# Designing a minibinder against a transposase domain

The target was a transposase IS116/IS110/IS902 C-terminal domain-containing protein from the Terrabacteria group.

Target sequence: MQLHLRHIDTLDEQLQILNQMIAEAMQSFDQACQALGTIPGIGEQTAQVIIAEIGVDMNVFADAAHLASWAGVCPGQNESAGRQRSSHTYGGNVYLRAALGTAALGAIKHKESFLAARYRRLYLRRGGSRALVAVEHTIIVAIWHLLANGEVFKELGPDYYDQRNKDRAKSRAVKELERLGYEVQLDSVA

Starting binder: MSRLERAYREAVEAARYVPDSEIRERLIQAIKRYYDAARRSSPRDQARAARELERTARILRRKFGR

The predicted pose of the binder on its target:
Amino acid sequence: MQLHLRHIDTLDEQLQILNQMIAEAMQSFDQACQALGTIPGIGEQTAQVIIAEIGVDMNVFADAAHLASWAGVCPGQNESAGRQRSSHTYGGNVYLRAALGTAALGAIKHKESFLAARYRRLYLRRGGSRALVAVEHTIIVAIWHLLANGEVFKELGPDYYDQRNKDRAKSRAVKELERLGYEVQLDSVA
Amino acid sequence: MSRLERAYREAVEAARYVPDSEIRERLIQAIKRYYDAARRSSPRDQARAARELERTARILRRKFGR
């Protein structure tokens, strides 16, 4: 009787430990997915697919560019997608590519976001397909930094490119005046 | 191969899809410890453990699998 009861308690104890580990795995995964969900256009299912394909340990990628290349979302160069880097070797990165496409399409619907501004800017210059790949690239780079360094997605706003264009135009004008022999001083009228 | 052993192998295979490598290894070890305790138990307790491991595999595949 006593030995039999002690054995039953031991088995039930191991089951309790197993259930706690399942819960911990679920919570860790949900936390990573919630972090990805801070990026406009990434919903729960999309985040789950991305985490399942790339994991949470960014040390397997030397930097964000290696992850982007592995994912096949480098603008202008789609041939560099890595072979057999997924734990699921059939079709390489097909699930990741589909998830990034879904994320990018969702992101451009958030018209107040930097990602939507990036899409609109590139659409005018390069067309919809290349613009979408560029948004996908921006998203996967942001994911790498978020997972590798705990960096929060930096929403740069819908006016980011307008401000950058103003800054670049100002810089070019200053450089041209300096080249002509002037010392330049700028005062903002705003 | 027994139902218990088959359920154990299915649970370990499902756990391989857990993305965090440290948590994945700890989970696989928890599955193994539960299986090891169960296979030393009565046939009644082995049948129960097989059902628990089958449930574990279903949960893990649904959450992390394809």
């Amino acid at each position: 009787m006593q030995l039999h009861l002690r054995h039953i308690d031991t088995l039930d104890e191991q089951l309790q430990i197993l259930n706690q580990m399942i819960a911990e795995a679920m919570q860790s995964f949900d936390q990573a997915c919630q972090a990805l969900g801070t990026i406009p256009g990434i919903g729960e299912q999309t985040a789950q697919v991305i985490i399942a394909e790339i994991g949470v340990d960014m040390n397997v990628f030397a930097d964000a560019a290696h992850l982007a290349s592995w994912a096949g979302v480098c603008p202008g160069q789609n041939e560099s997608a890595g072979r057999q880097r997924s734990s699921h070797t059939y079709g390489g990165n097909v699930y990741l590519r589909a998830a990034l496409g879904t994320a990018a399409l969702g992101a451009i619907k958030h018209k107040e976001s930097f990602l939507a501004a990036r899409y609109r800017r590139l659409y005018l210059r390069r067309g919809g397909s290349r613009a979408l790949v560029a948004v996908e690239h921006t998203i996967i780079v942001a994911i790498w930094h978020l997972l590798a360094n705990g960096e929060v997605f930096k929403e740069l706003g819908p006016d980011y490119y307008d401000q950058r264009n103003k800054d670049r135009a100002k810089s070019r004008a200053v450089k041209e005046l300096e080249r002509l022999g002037y010392e330049v001083q700028l005062d903002s009228v705003a | 191969m027994s139902r218990l052993e088959r359920a154990y192998r299915e649970a370990v295979e499902a756990a391989r899809y857990v993305p965090d490598s440290e948590i994945r290894e700890r989970l696989i070890q928890a599955i193994k410890r539960y299986y090891d305790a169960a296979r030393r138990s009565s046939p009644r307790d082995q049948a129960r453990a097989a059902r628990e491991l089958e449930r574990t595999a279903r949960i893990l595949r649904r959450k992390f699998g394809r």

All structures and binding effects below, however plausible, are predictions and were not measured.

## Polar contacts at the edges

The first design changed the binder by R26K, R48N and R66N. These arginines had formed salt bridges with target E24, D12 and E53, respectively; R26 also touched target M21, and R66 target Y95. The design ranked level with the starting baseline and was not kept. K26 retained only the M21 contact and neither asparagine found a steady partner, suggesting that these bridges contributed little.

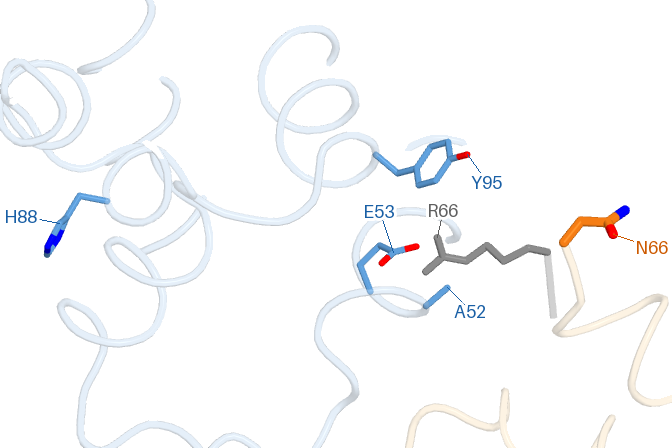
R66N near target A52, E53, H88 and Y95, with the old side chain gray, the new one orange and target residues blue. The close-ups each come from a single predicted structure, whose polar contacts are dashed; the text goes by what most predictions agree on, which may be fewer bonds.

Y17R and I23A replaced a tyrosine without steady target contact and an isoleucine resting on target A25. Predicted binding hardly moved. A23 still reached A25, so a large side chain seemed unnecessary there.

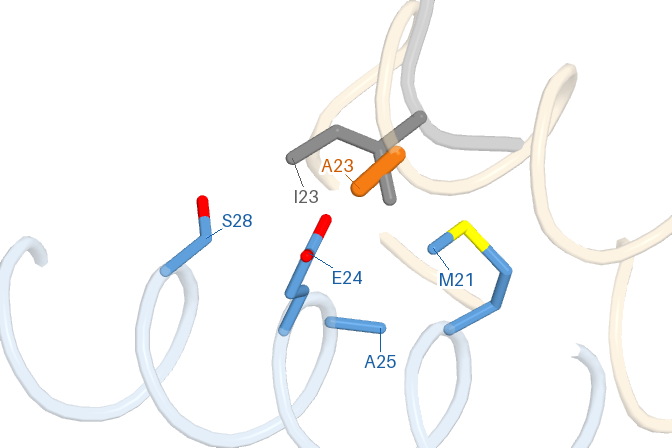
I23A with target M21, E24, A25 and S28.

## The faces of binder helices 2 and 3

A30V and T56W enlarged residues lying against target L18 and I22, respectively. This design underperformed in silico. V30 spread onto target I17 and M21, while W56 added target L18 and a hydrogen bond to N19. The extra contacts did not explain the decline, though crowding was possible.

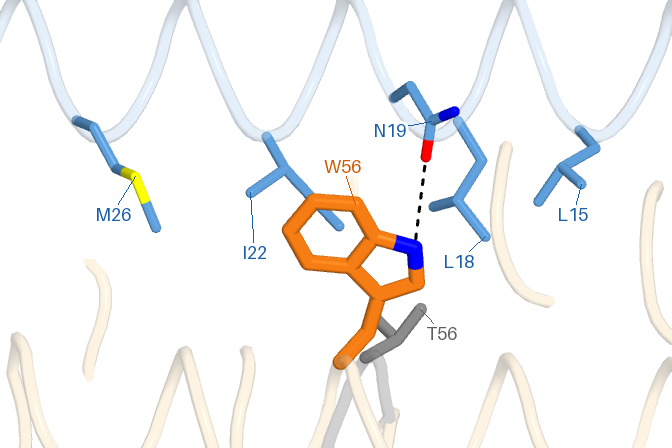
T56W with target L15, L18, N19, I22 and M26.

Next came R33T, where arginine had grazed target Q14, and E52D, where glutamate had leaned on target L15. No change in affinity was expected. Both shorter residues reached the same partners, which may explain the tolerance.

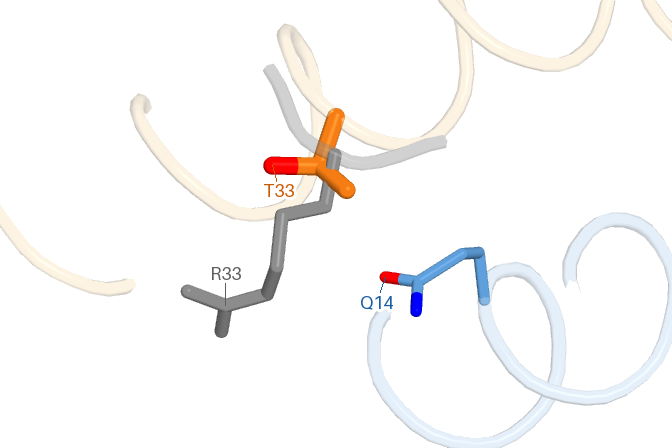
R33T beside target Q14.

I23R and K63L were tried together. I23 had touched target A25, while K63 had lain across target M26 and F29 and formed a salt bridge with D30. The pair was predicted to improve binding and became the baseline. R23 hydrogen-bonded to target Q27 and the E24 backbone, and L63 contacted target M26, F29 and A52. The binder shifted: P19 and D20 lost contacts, R55 reached target V49, and R58 engaged target E53 and Y95. Leucine plausibly suited the nonpolar patch better than lysine, but neither change was tested alone.

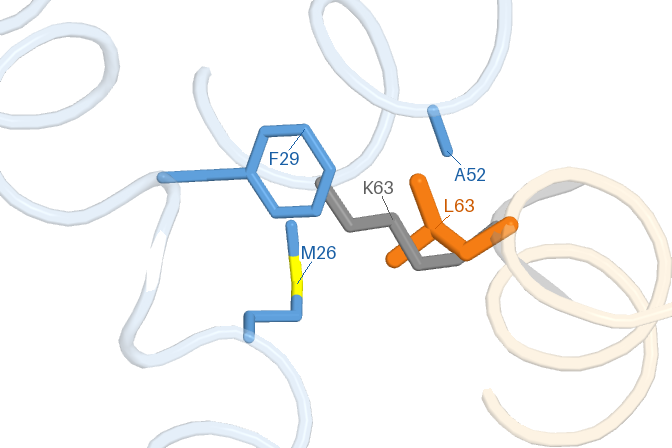
K63L with target M26, F29 and A52, the old binder overlaid on the new pose.

S21P altered a residue with no steady target contact, and Y34F removed the hydroxyl from a ring nestled among target L11, Q14, L15 and L18. By the model, binding was about as likely as before. F34 kept those neighbors, suggesting that the hydroxyl was dispensable.

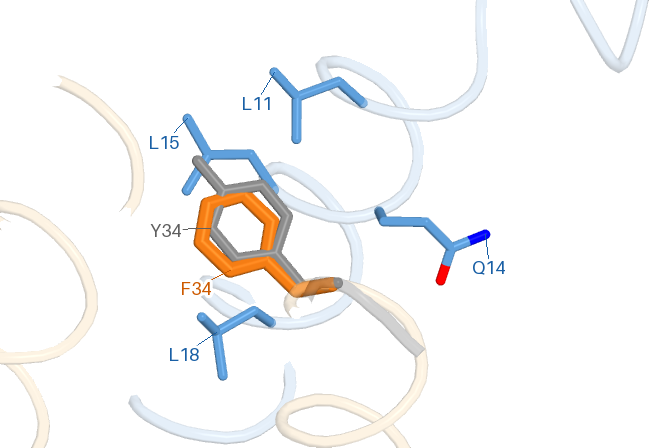
Y34F among target L11, Q14, L15 and L18.

The same Y34F was then paired with A57L, at an alanine lacking steady target contact. The design ranked far lower. F34 again held its contacts, and L57 gained none. Since Y34F had just been tolerated, suspicion fell on the leucine, which may have disturbed the binder's own helix packing.

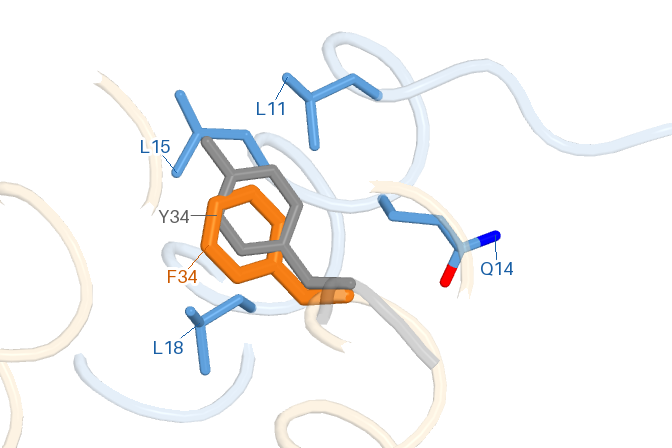
Y34F with target L11, Q14, L15 and L18.

R40E, E52A and F64Y followed. R40 had no steady partner, E52 touched target L15, and F64 touched target A25. Together they were expected to reduce affinity. E40 only brushed target H7, A52 and Y64 barely reached their former partners, and binder R23 and R26 lost polar bonds. Looser contact at 52 and 64 may have contributed.

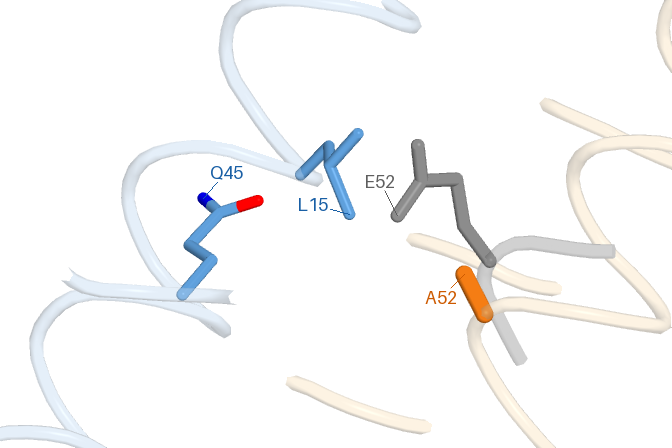
E52A near target L15 and Q45.

## Around target E53

R58Q and R62K changed two arginines that formed salt bridges with target E53. R58 also lay against target Y95, and R62 hydrogen-bonded to the backbone of target A52 and E53. The model made this design much less likely to bind. Q58 kept Y95 but exchanged its bridge for a hydrogen bond, while K62 kept its bridge and lost the backbone bonds. Arginine's ability to combine positive charge with several hydrogen bonds probably mattered here.

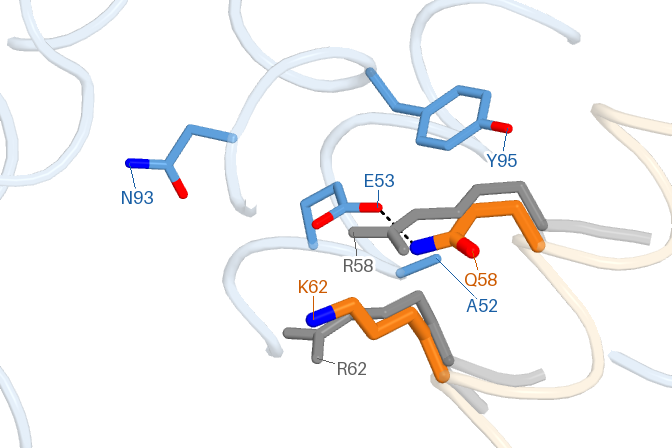
R58Q and R62K with target A52, E53, N93 and Y95.

## Along target L11, L15 and L18

A30K, S41D and E52R replaced residues that had touched target L18 and M21, grazed target L11, and rested on target L15, respectively. Binding was predicted to be severely impaired. K30 left L18 for target I17 and M21, the other two kept their neighbors, and binder R48 lost its bridge to target D12. A long, charged lysine may have fitted poorly in alanine's nonpolar site.

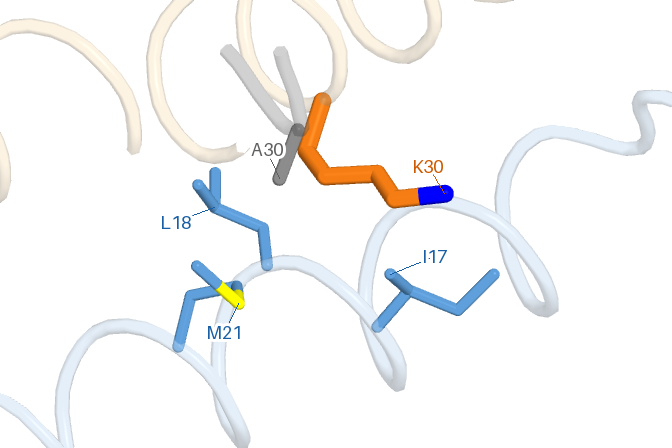
A30K with target I17, L18 and M21.

Another design combined R33L, Y34W and D45R. R33 had skimmed target Q14, Y34 had occupied the L11, Q14, L15 and L18 patch, and D45 had touched target L11. It underperformed badly in silico. Those contacts persisted, and W34 added a hydrogen bond to the target L11 backbone. The contacts left the loss unexplained; the larger ring and the charge reversal were both candidates.

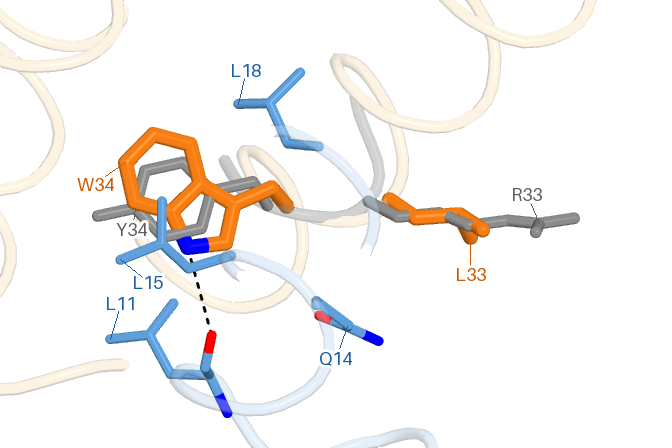
Y34W and R33L with target L11, Q14, L15 and L18.

Y34R put a charge in that same patch, accompanied by E52D beside target L15. This pair ranked lower than the baseline. D52 still touched L15, while R34 bonded to the target L11 backbone but no longer packed against that leucine. With E52D tolerated earlier, losing the aromatic ring seemed the likelier cause.

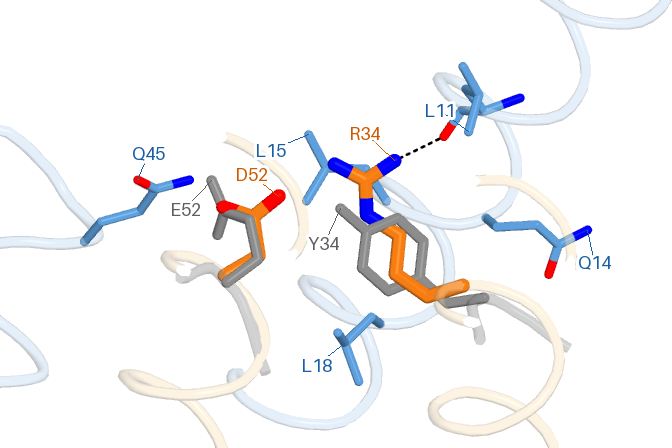
Y34R and E52D with target L11, Q14, L15, L18 and Q45.

I31A and R33A trimmed residues that had only grazed target L18 and Q14, while T56I replaced the threonine against target I22. The combination outperformed the baseline in silico and replaced it. The alanines stayed marginal, I56 spanned target L18 and I22, and binder I59 and L60 gained contact with I22. R23 lost its hydrogen bonds. A compact hydrophobic residue at 56 plausibly suited this surface, though the gain could not be assigned to one change.

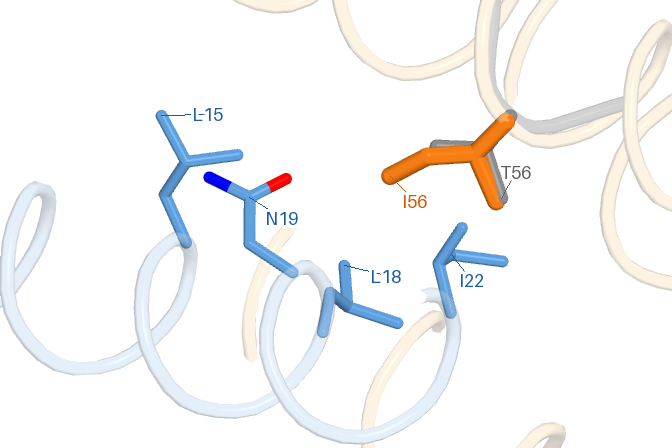
T56I with target L15, L18, N19 and I22.

## Target M21, I22 and the E53 region

L27F, R40W and R58K came next. L27 had touched target M21, and R40 had brushed target H7. R58 had contacted target E53 and Y95, with a salt bridge to E53 and a hydrogen bond to the G91 backbone. A large drop in affinity was expected. F27 added target I22, W40 stayed marginal, and K58 retained E53 and Y95 but lost G91. Charge alone may have been insufficient at 58, although the new aromatic residues could also have been responsible.

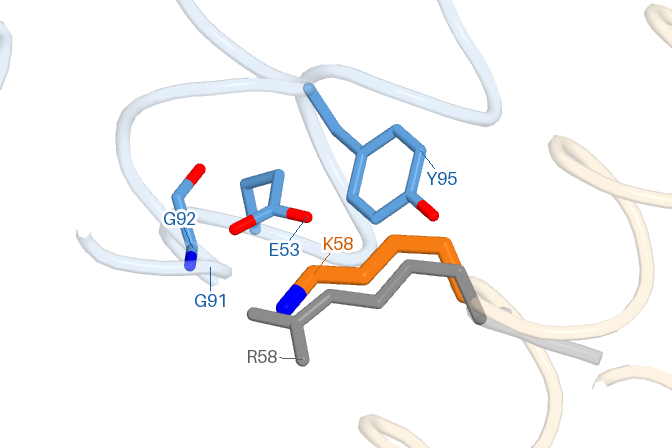
R58K with target E53, G91, G92 and Y95.

I59E and R62E introduced acids where I59 had sat among target I22, M26, Q48, V49 and A52, and where R62 had held target A52 and E53. The model judged binding less likely. The binder shifted, with E59 scarcely reaching I22 and M26 and E62 finding no steady partner. Burying a charge at 59 and facing target E53 with another acid were both probably unfavorable.

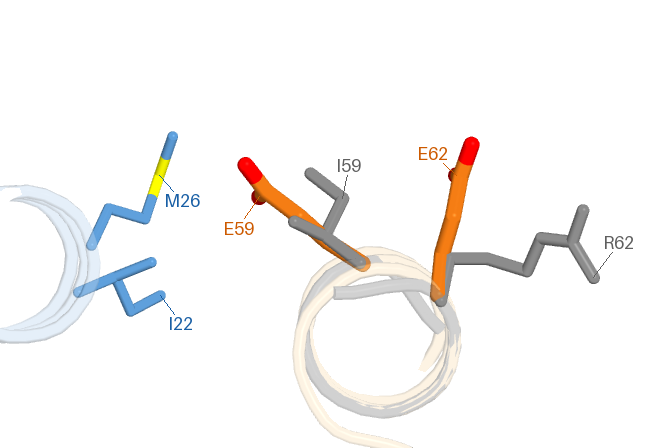
I59E and R62E with target I22 and M26, the old binder overlaid on the new pose.

## Around target H7, L11 and L18

A37D changed an alanine against target L11, and S41R a loop serine skimming target H7 and L11. The ranking was essentially unchanged. Both new residues touched L11 and hydrogen-bonded to target T10, and R41 formed a salt bridge with target D9. Competition from water may have offset these bonds.

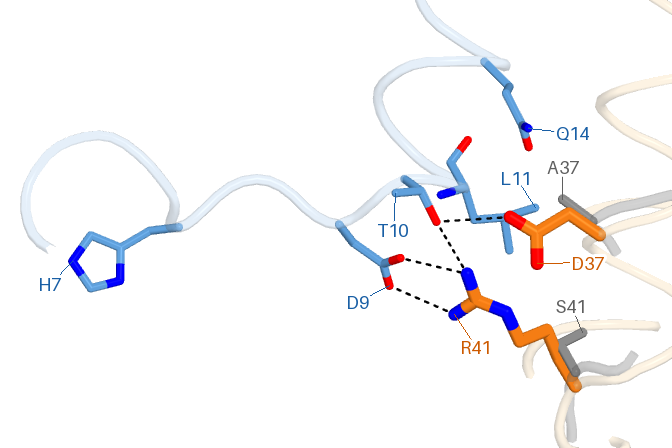
A37D and S41R with target H7, D9, T10, L11 and Q14.

S41H revisited that serine, alongside I56V at the isoleucine covering target L18 and I22. Predicted binding held steady. H41 rested on target L11 and V56 preserved both contacts, so a slightly smaller branched hydrophobe apparently sufficed.

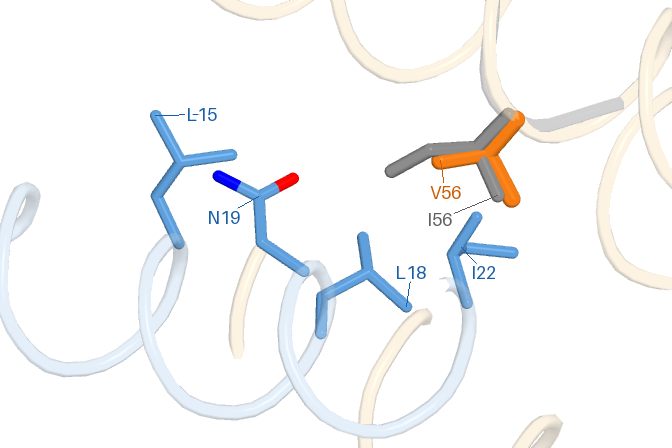
I56V with target L15, L18, N19 and I22.

R23E, A33L and R40K altered residues with only glancing contact to target A25, Q14 and H7, respectively. The design performed like the baseline in silico and was not kept. E23 and L33 remained peripheral, and K40 had no steady partner. Tolerance of the charge reversal suggested that R23 was not essential in this baseline.

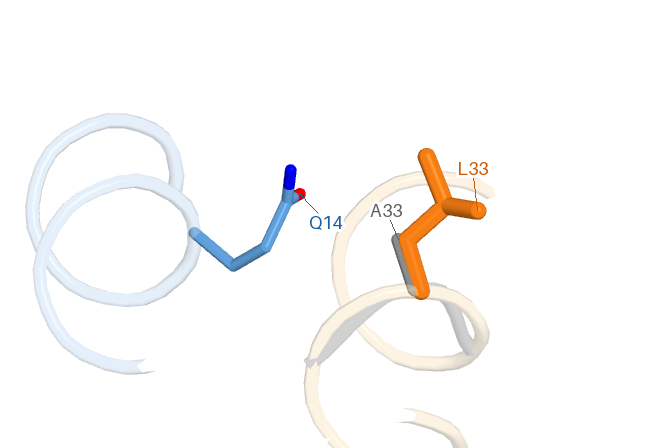
A33L beside target Q14.

## What the target wants from a binder

The best design carried I23R, I31A, R33A, T56I and K63L. It ranked far higher than the start, with a confidently predicted interface.

Final binder: MSRLERAYREAVEAARYVPDSERRERLIQAAKAYYDAARRSSPRDQARAARELERIARILRRLFGR

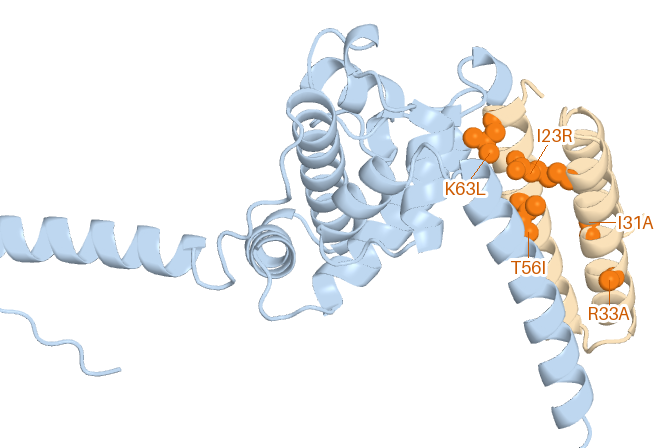
The final complex, with the target pale blue, the binder pale orange and side chains that differ from the start as orange spheres.

The predictions favor nonpolar coverage of the target's helical stripe from L11 to M26, extending to F29. On binder helix 2, that means leucine at 27, alanine at 30, and tyrosine or phenylalanine at 34. On helix 3, it means isoleucine or valine at 56, isoleucine at 59, and leucine at 63, supported by L60 and F64. Beside this stripe, the predictions favor arginines at 58 and 62, which pair with target E53 and hydrogen-bond to nearby backbone.

Binder positions 23, 33 and 41 appear permissive, and extra polar bonds at the rim brought no clear predicted benefit. The results argue against charges at 30, 34 or 59, tryptophan at 34 or 56, enlarging A57, and replacing R58 or R62, even with lysine. Each of these warnings is an inference from changes made in combination.